# Editing a nanobody against a TfoX N-terminal domain-containing protein

The target was a TfoX N-terminal domain-containing protein from Dehalogenimonas: MKWEKCSTELSATLAAATAGSPAQKRMMFGCPAYFINDNMVTGVHQSNIILRLSEADRRSMFKEFDEAAPFEPFSGRSMKEYLALPAVVSDNSTVFQSWLSKAFG

The binder began as this nanobody, numbered sequentially: QVQLQESGGGLVQAGGSLRLSCAASGSISIDHIMGWYRQAPGKEREFVAAITRVGYTDYADSVKGRFTISRDNAKNTVYLQMNSLKPEDTAVYYCAVQRFLRASPDYWGQGTQVTVSS

Predicted complex (target, then binder):
């Protein structure tokens, strides 16, 4: 079985947005993931940018964006600290940068 | 706690094959990745291959097409089939377990020596 291919467009977007950051980039199962202190802070999975956010920030995202989703790369197992950004966020550079800064913050 | 026991290393001529095994004891969850790393003398330990519990695989470019990782969930064991071996594959091979979203493994085996003679 193969991991579903992640968006090349989102991969390029995230590479540009993380340029100059202290995060360490790794390709994991063919998709980019960015790490600080051994934890992924952001990455691409299928058609979504994934962010690690505080519980308060995750709650705010779910209140503001109906399309936001928990990150669940394995059926039945949600990755508690992470969420999948909806397209309405990742397609808006200003909104995206604001949320990305919270993942680094 | 997870304990890892490698086996199957040895000496083989270039072009030959070896099959490494790694048996894991203890709790392995669905978000654990099992895999193999290797370290040649004077070099940093490098990624070789990984497999998820549901069967997704990942490989270093240097071994794609020659190495195959697989697992037997009933035995909690992963295998590395190494074909078309080259002298540059000579290294200590380490079995490793990590959580999916962590940068580095949580558990390592003791390592098994693979030596490929020209």
């Amino acid at each position: 079985m193969k991991w579903e291919k992640c968006s090349t467009e989102l991969s390029a977007t995230l590479a540009a947005a993380t340029a100059g950051s202290p995060a360490q980039k790794r390709m994991m199962f063919g998709c980019p993931a960015y790490f600080i202190n051994d934890n992924m802070v952001t990455g691409v999975h299928q058609s979504n940018i994934i962010l690690r956010l505080s519980e308060a920030d995750r709650r705010s995202m779910f209140k503001e964006f109906d399309e936001a989703a928990p990150f669940e790369p394995f059926s039945g197992r949600s990755m508690k600290e992470y969420l999948a950004l909806p397209a309405v966020v990742s397609d808006n550079s200003t909104v995206f940068q604001s949320w990305l800064s919270k993942a680094f913050g | 706690q997870v304990q890892l026991q490698e086996s199957g290393g040895g000496l083989v001529q270039a072009g030959g094959s070896l099959r490494l095994s790694c048996a894991a004891s203890g709790s392995i969850s669905i978000d654990h990745i099992m895999g193999w790393y290797r370290q040649a003398p004077g070099k940093e330990r490098e990624f070789v291959a990984a497999i998820t519990r549901v069967g997704y695989t990942d490989y270093a470019d240097s071994v794609k097409g020659r190495f195959t990782i697989s697992r037997d969930n009933a035995k909690n064991t992963v295998y590395l089939q190494m074909n078309s071996l080259k002298p540059e594959d000579t290294a200590v091979y380490y079995c490793a377990v990590q959580r999916f979203l962590r940068a580095s493994p949580d558990y390592w085996g003791q390592g098994t020596q693979v030596t490929v003679s020209s």

All structures and binding effects here were computed, and would need experiments to confirm them.

## CDR3 and CDR2 beside target D38 and F29

Step 1 made Q98F and R102V in the binder's CDR3. Q98 had grazed target M28, while R102 had formed a salt bridge with target D38 and a hydrogen bond to its backbone. The variant was predicted to be a weaker binder than the parent sequence, the best design so far. It could not be placed reliably; the lost charge pairing was a plausible cause, though neither edit was tested alone.

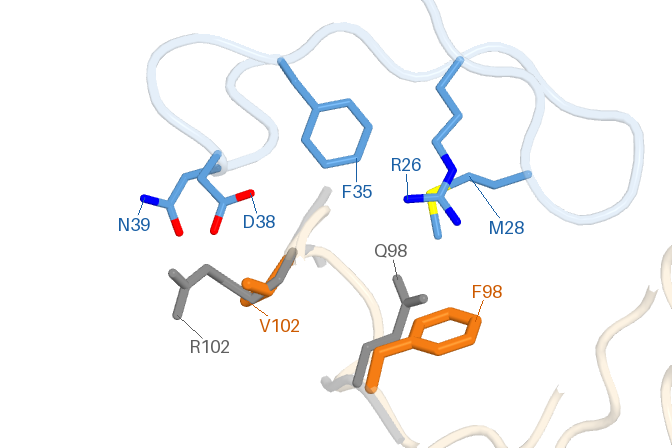
Q98F and R102V near target M28 and D38, with old side chains gray, new ones orange and target residues blue. Only one of the repeated predictions is pictured each time, with dashes for its possible hydrogen bonds; only those that persist from model to model count as bonds in the text.

Step 2 made D58M in CDR2, where aspartate had rested against target F29 and hydrogen-bonded to its backbone. The edit weakened predicted binding. Methionine touched target M28 and F29, but that nonpolar contact apparently could not replace the aspartate's polar interaction.

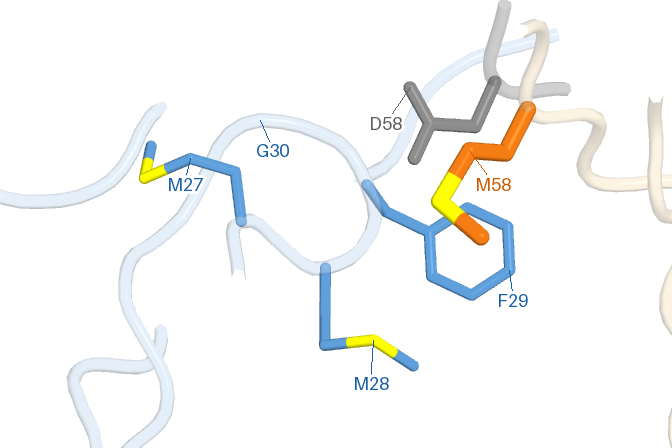
D58M beside target M28 and F29.

Step 3 combined Y56F and D58W in CDR2. Y56 had lain against target M1, K2 and W3, and D58 against target F29. The pair pushed computed binding sharply downward. No dependable pose emerged, perhaps because a bulky ring had replaced a small, charged hydrogen-bond acceptor.

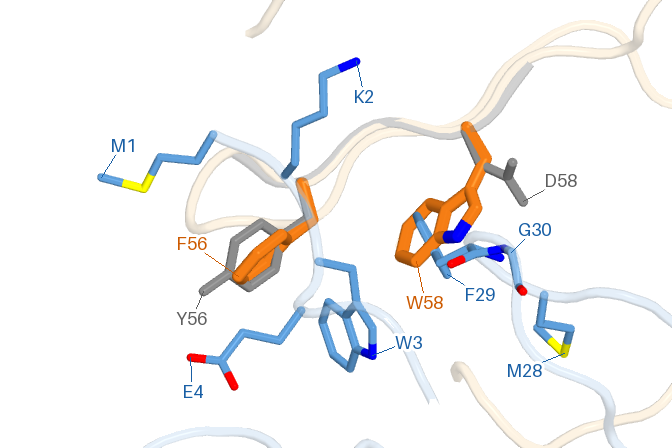
Y56F and D58W, laid onto the earlier pose, near target W3 and F29.

Step 4 made R102G and A103R in CDR3. Both old residues had engaged target D38, and A103 had also contacted target R26 and F35. The predicted verdict was greatly reduced binding. There was no reliable pose to inspect, but glycine gave up the salt-bridging side chain and may have loosened the loop.

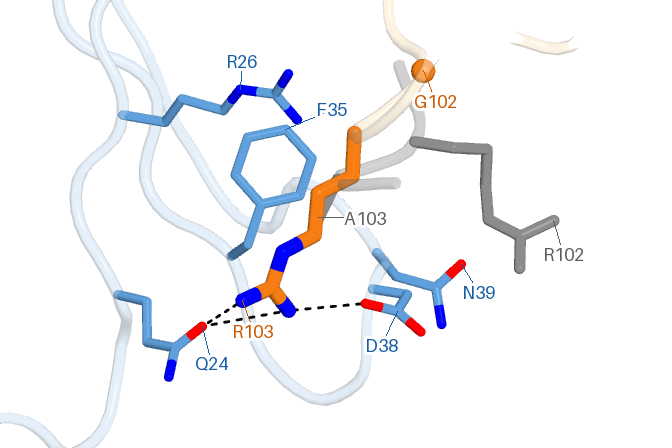
R102G and A103R near target R26, F35 and D38.

Step 5 paired V54D in CDR2 with R99Y in CDR3. V54 had brushed target M1, and R99 had sat near another positive charge, target R77. The bottom line was improved predicted binding, and both edits entered the parent sequence. D54 only skimmed target F74, as Y99 did target M79. Relief of charge repulsion was a possible explanation, although the two effects were not separated.

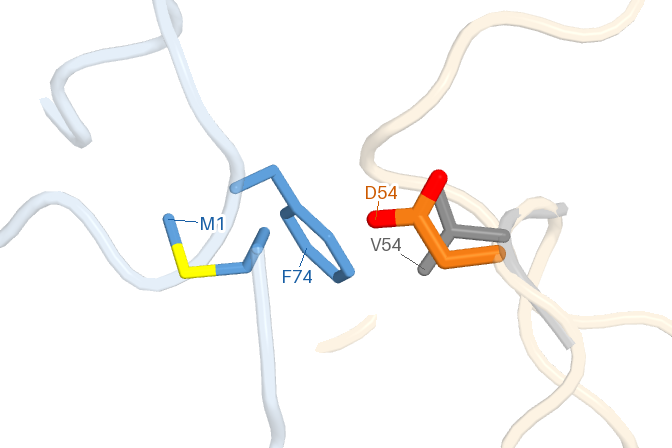
V54D near target M1 and F74.

## The target backbone from M27 to G30

Step 6 made D58I, replacing the aspartate that still bonded to the backbone of target F29. Scored against the target, the variant showed a large loss in predicted affinity. It had no trustworthy pose, possibly because isoleucine offered neither a charge nor a side-chain hydrogen bond.

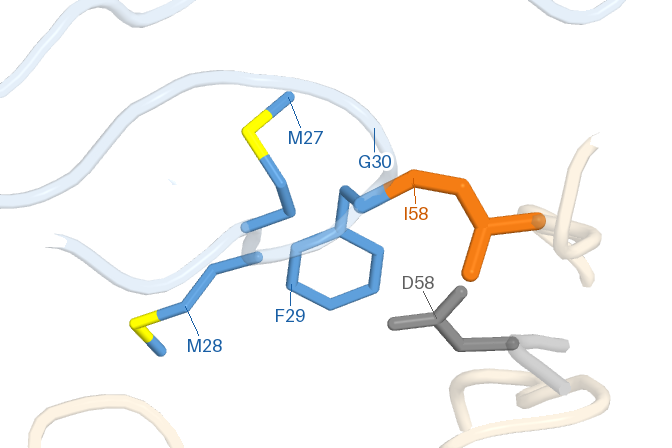
D58I beside target M27 through G30.

Step 7 combined D54G and D58N, removing aspartates next to target F74 and F29, respectively. This variant of the parent sequence was modelled as a much weaker binder. G54 made no lasting contact, and N58 touched target F29 without the hydrogen bond. Either edit could have contributed.

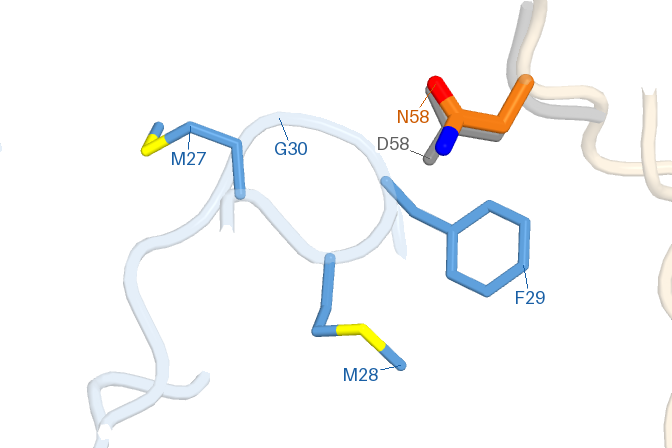
D58N beside target M28 and F29.

Step 8 tried D58N alone, at the same contact with target F29. It greatly weakened predicted binding, so this edit sufficed for a large loss without D54G. Asparagine still touched target F29 but bonded to the backbone of target M27 instead. Since it resembles aspartate in shape, the negative charge probably mattered.

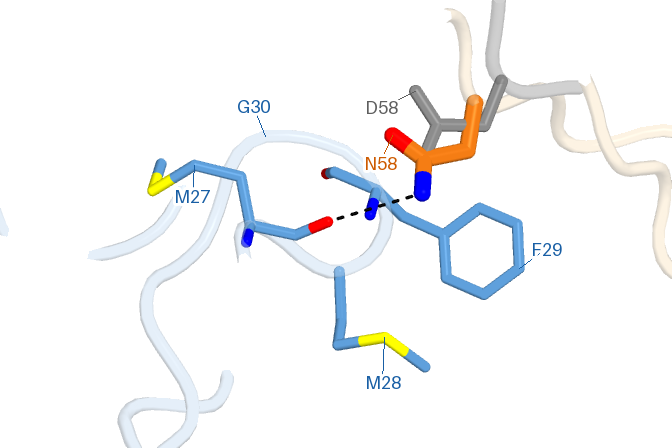
D58N near target M27 and F29.

## The surfaces around target R77 and D38

Step 9 made I30S in CDR1 and A103R in CDR3. I30 had leaned on target F74 and R77, and A103 on target F35 and D38. Together they pushed expected binding downward. S30 hydrogen-bonded to target R77, and R103 added bonds to target Q24 and R26. These perhaps failed to offset the lost isoleucine packing or a new positive charge near target R26.

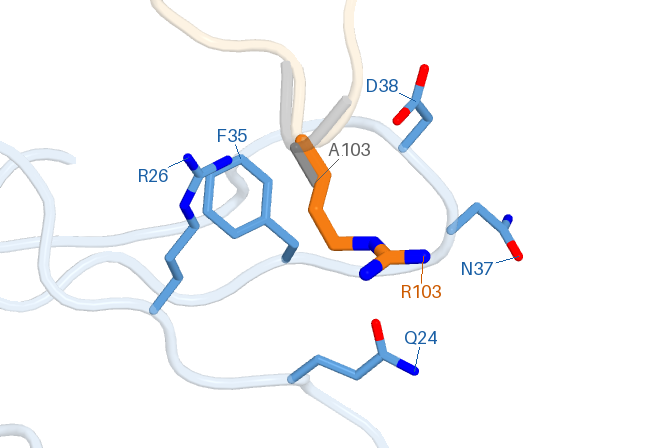
A103R near target Q24, R26, F35 and D38.

Step 10 combined D31A in CDR1 with Y99W. D31 had contacted target F74 and M79 and formed a salt bridge with target R77, while Y99 had grazed target M79. The computed verdict was sharply reduced binding. The variant could not be positioned with confidence; losing the bridge was a likely factor, though tryptophan's bulk could also have hurt.

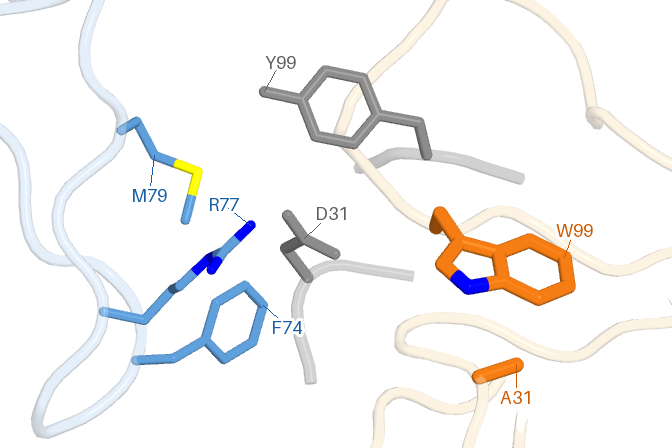
D31A and Y99W, laid onto the earlier pose, near target F74, R77 and M79.

Step 11 made A103L, where alanine had touched target F35 and held target D38 through backbone hydrogen bonds. The result was improved predicted binding, and the edit joined the parent sequence. Leucine kept those contacts and added packing and a backbone hydrogen bond with target R26. A larger, uncharged side chain seemed to cover this surface better.

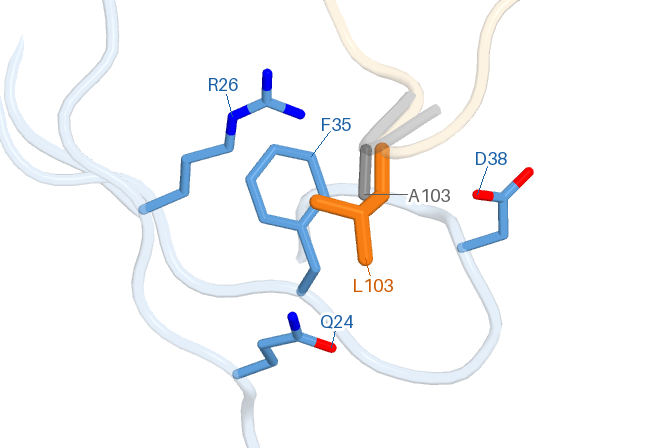
A103L near target R26, F35 and D38.

Step 12 made S104K in CDR3, where both serine's side chain and its backbone had bonded to target D38. The variant showed essentially no change in computed affinity and was not kept. Lysine retained the backbone bond and exchanged the other for packing, apparently an even trade.

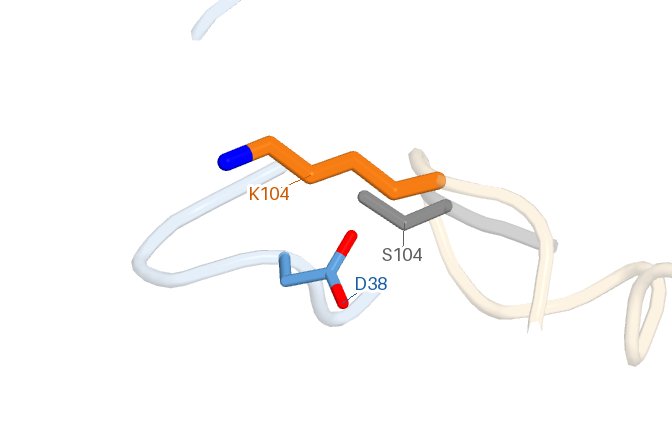
S104K beside target D38.

## The nonpolar face around target F29, F74 and M79

Step 13 made T57S in CDR2, at a residue that had scarcely reached target F29. The variant was predicted to bind about as well as the parent sequence, which stayed unchanged. Serine's contact was just as faint, suggesting that threonine's methyl group contributed little.

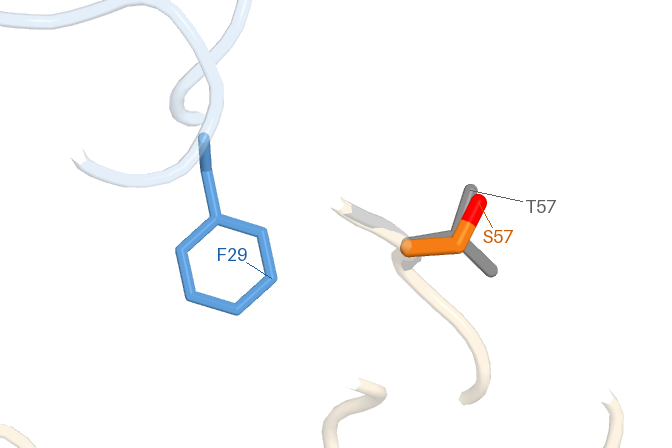
T57S beside target F29.

Step 14 paired I33Q in CDR1 with the reversion Y99R. I33 had rested on target F29, and Y99 had brushed target M79. The pair weakened modelled binding. Q33 still touched target F29, R99 had no stable partner, and binder F100 lost contact with target F71. Restoring the positive charge may have hurt, but the contacts did not establish this.

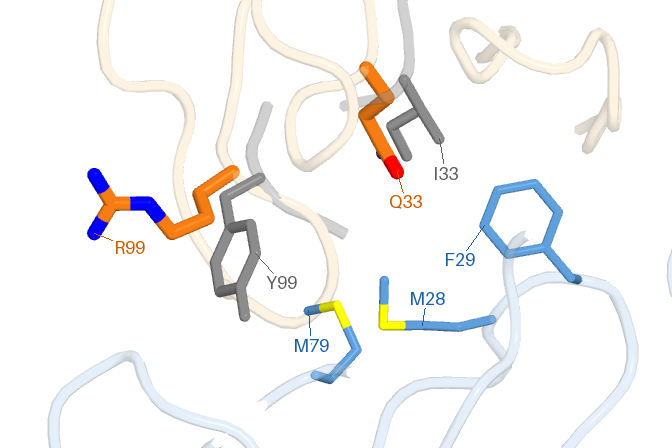
I33Q and Y99R near target F29 and M79.

Step 15 combined I33Q, again beside target F29, with L101G in CDR3. L101 had nestled against target M40, M79 and Y82. These edits pushed predicted binding downward. Q33 kept its contact and G101 kept a backbone bond to target M40, but leucine's packing vanished, which was the likelier cost.

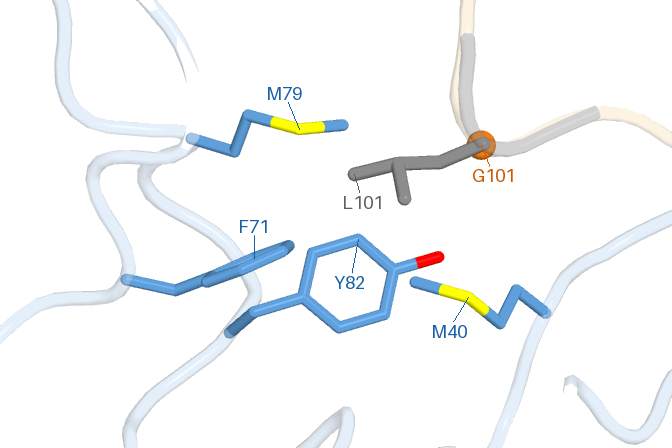
L101G near target M40, M79 and Y82.

Step 16 made Y56L and L101W. Y56 had touched target M1 and W3, and L101 target M40, M79 and Y82. The verdict was reduced predicted binding. L56 met target W3 and F29, while W101 lost only its packing against target M40. Tryptophan may have fitted less snugly, though Y56L could have shared the blame.

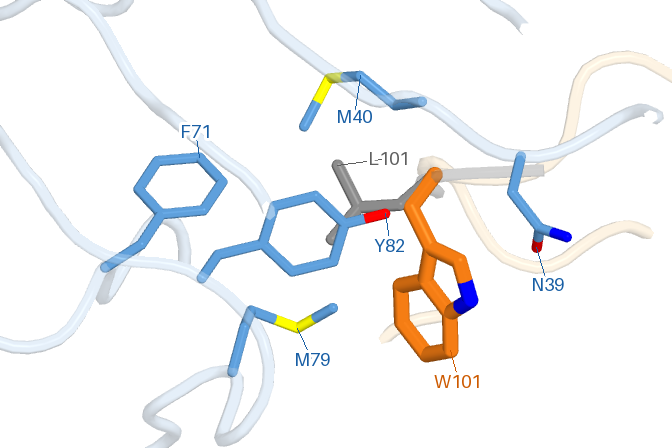
L101W near target M40, M79 and Y82.

Step 17 combined T52Y in CDR2 with F100L in CDR3. T52 had touched target F29, and F100 had sat among target W3, F71, P73 and F74. The bottom line was far poorer computed binding. Y52 gained contacts, including target M28 and F74, while L100 met target F29, F74 and M79. Removing a ring from this aromatic cluster may have outweighed the gains, or tyrosine may have crowded its neighbours.

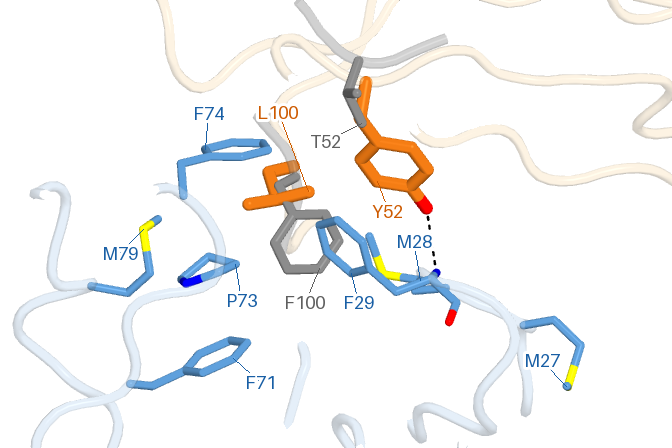
T52Y and F100L near target F29, F71, P73 and F74.

Step 18 made I33Q and T52D, both at residues resting on target F29. The variant showed a gain in predicted affinity, and both edits were kept. D52 stayed against target F29, while Q33 touched target M28 and hydrogen-bonded to target R26 and the backbone of target M27. Binder D58 also bonded to that backbone. This polar network may have needed both edits, since Q33 had not formed it in steps 14 or 15.

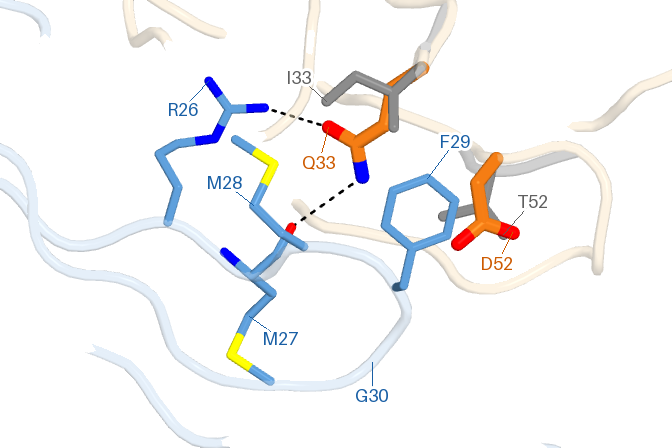
I33Q and T52D near target R26 through F29, with the old binder laid onto the new pose.

## The whole interface

The best design carried I33Q, T52D, V54D, R99Y and A103L. It had a confidently modelled interface and was predicted to bind far better than the start: QVQLQESGGGLVQAGGSLRLSCAASGSISIDHQMGWYRQAPGKEREFVAAIDRDGYTDYADSVKGRFTISRDNAKNTVYLQMNSLKPEDTAVYYCAVQYFLRLSPDYWGQGTQVTVSS

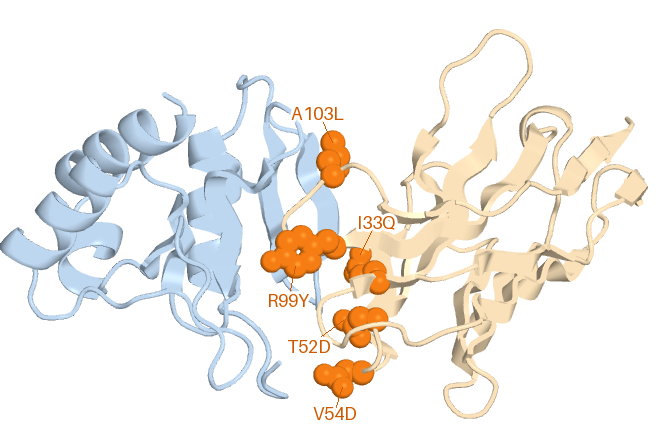
The final complex, with the target pale blue, the binder pale orange and changed side chains as orange spheres.

The predictions favored a nonpolar centre, with the binder's aromatic F100 among target F29, F71, P73 and F74, and its L101 against target M40, M79 and Y82. Leucine at binder position 103 suited the surface by target F35. Around these, the favored design had salt bridges from binder D31 to target R77, binder R102 to target D38, and binder D58 to target R26. It also carried the binder pairs Q33 with D52 and D54 with Y99.

The evidence was most direct for binder D58 and L103, since the other preferences rested on paired edits. T57S and S104K were tolerated. The predictions argued most consistently against replacing binder D58, even with asparagine. More tentatively, they argued against removing the other salt bridges, shrinking binder F100, resizing binder L101 or placing arginine at binder positions 99 and 103.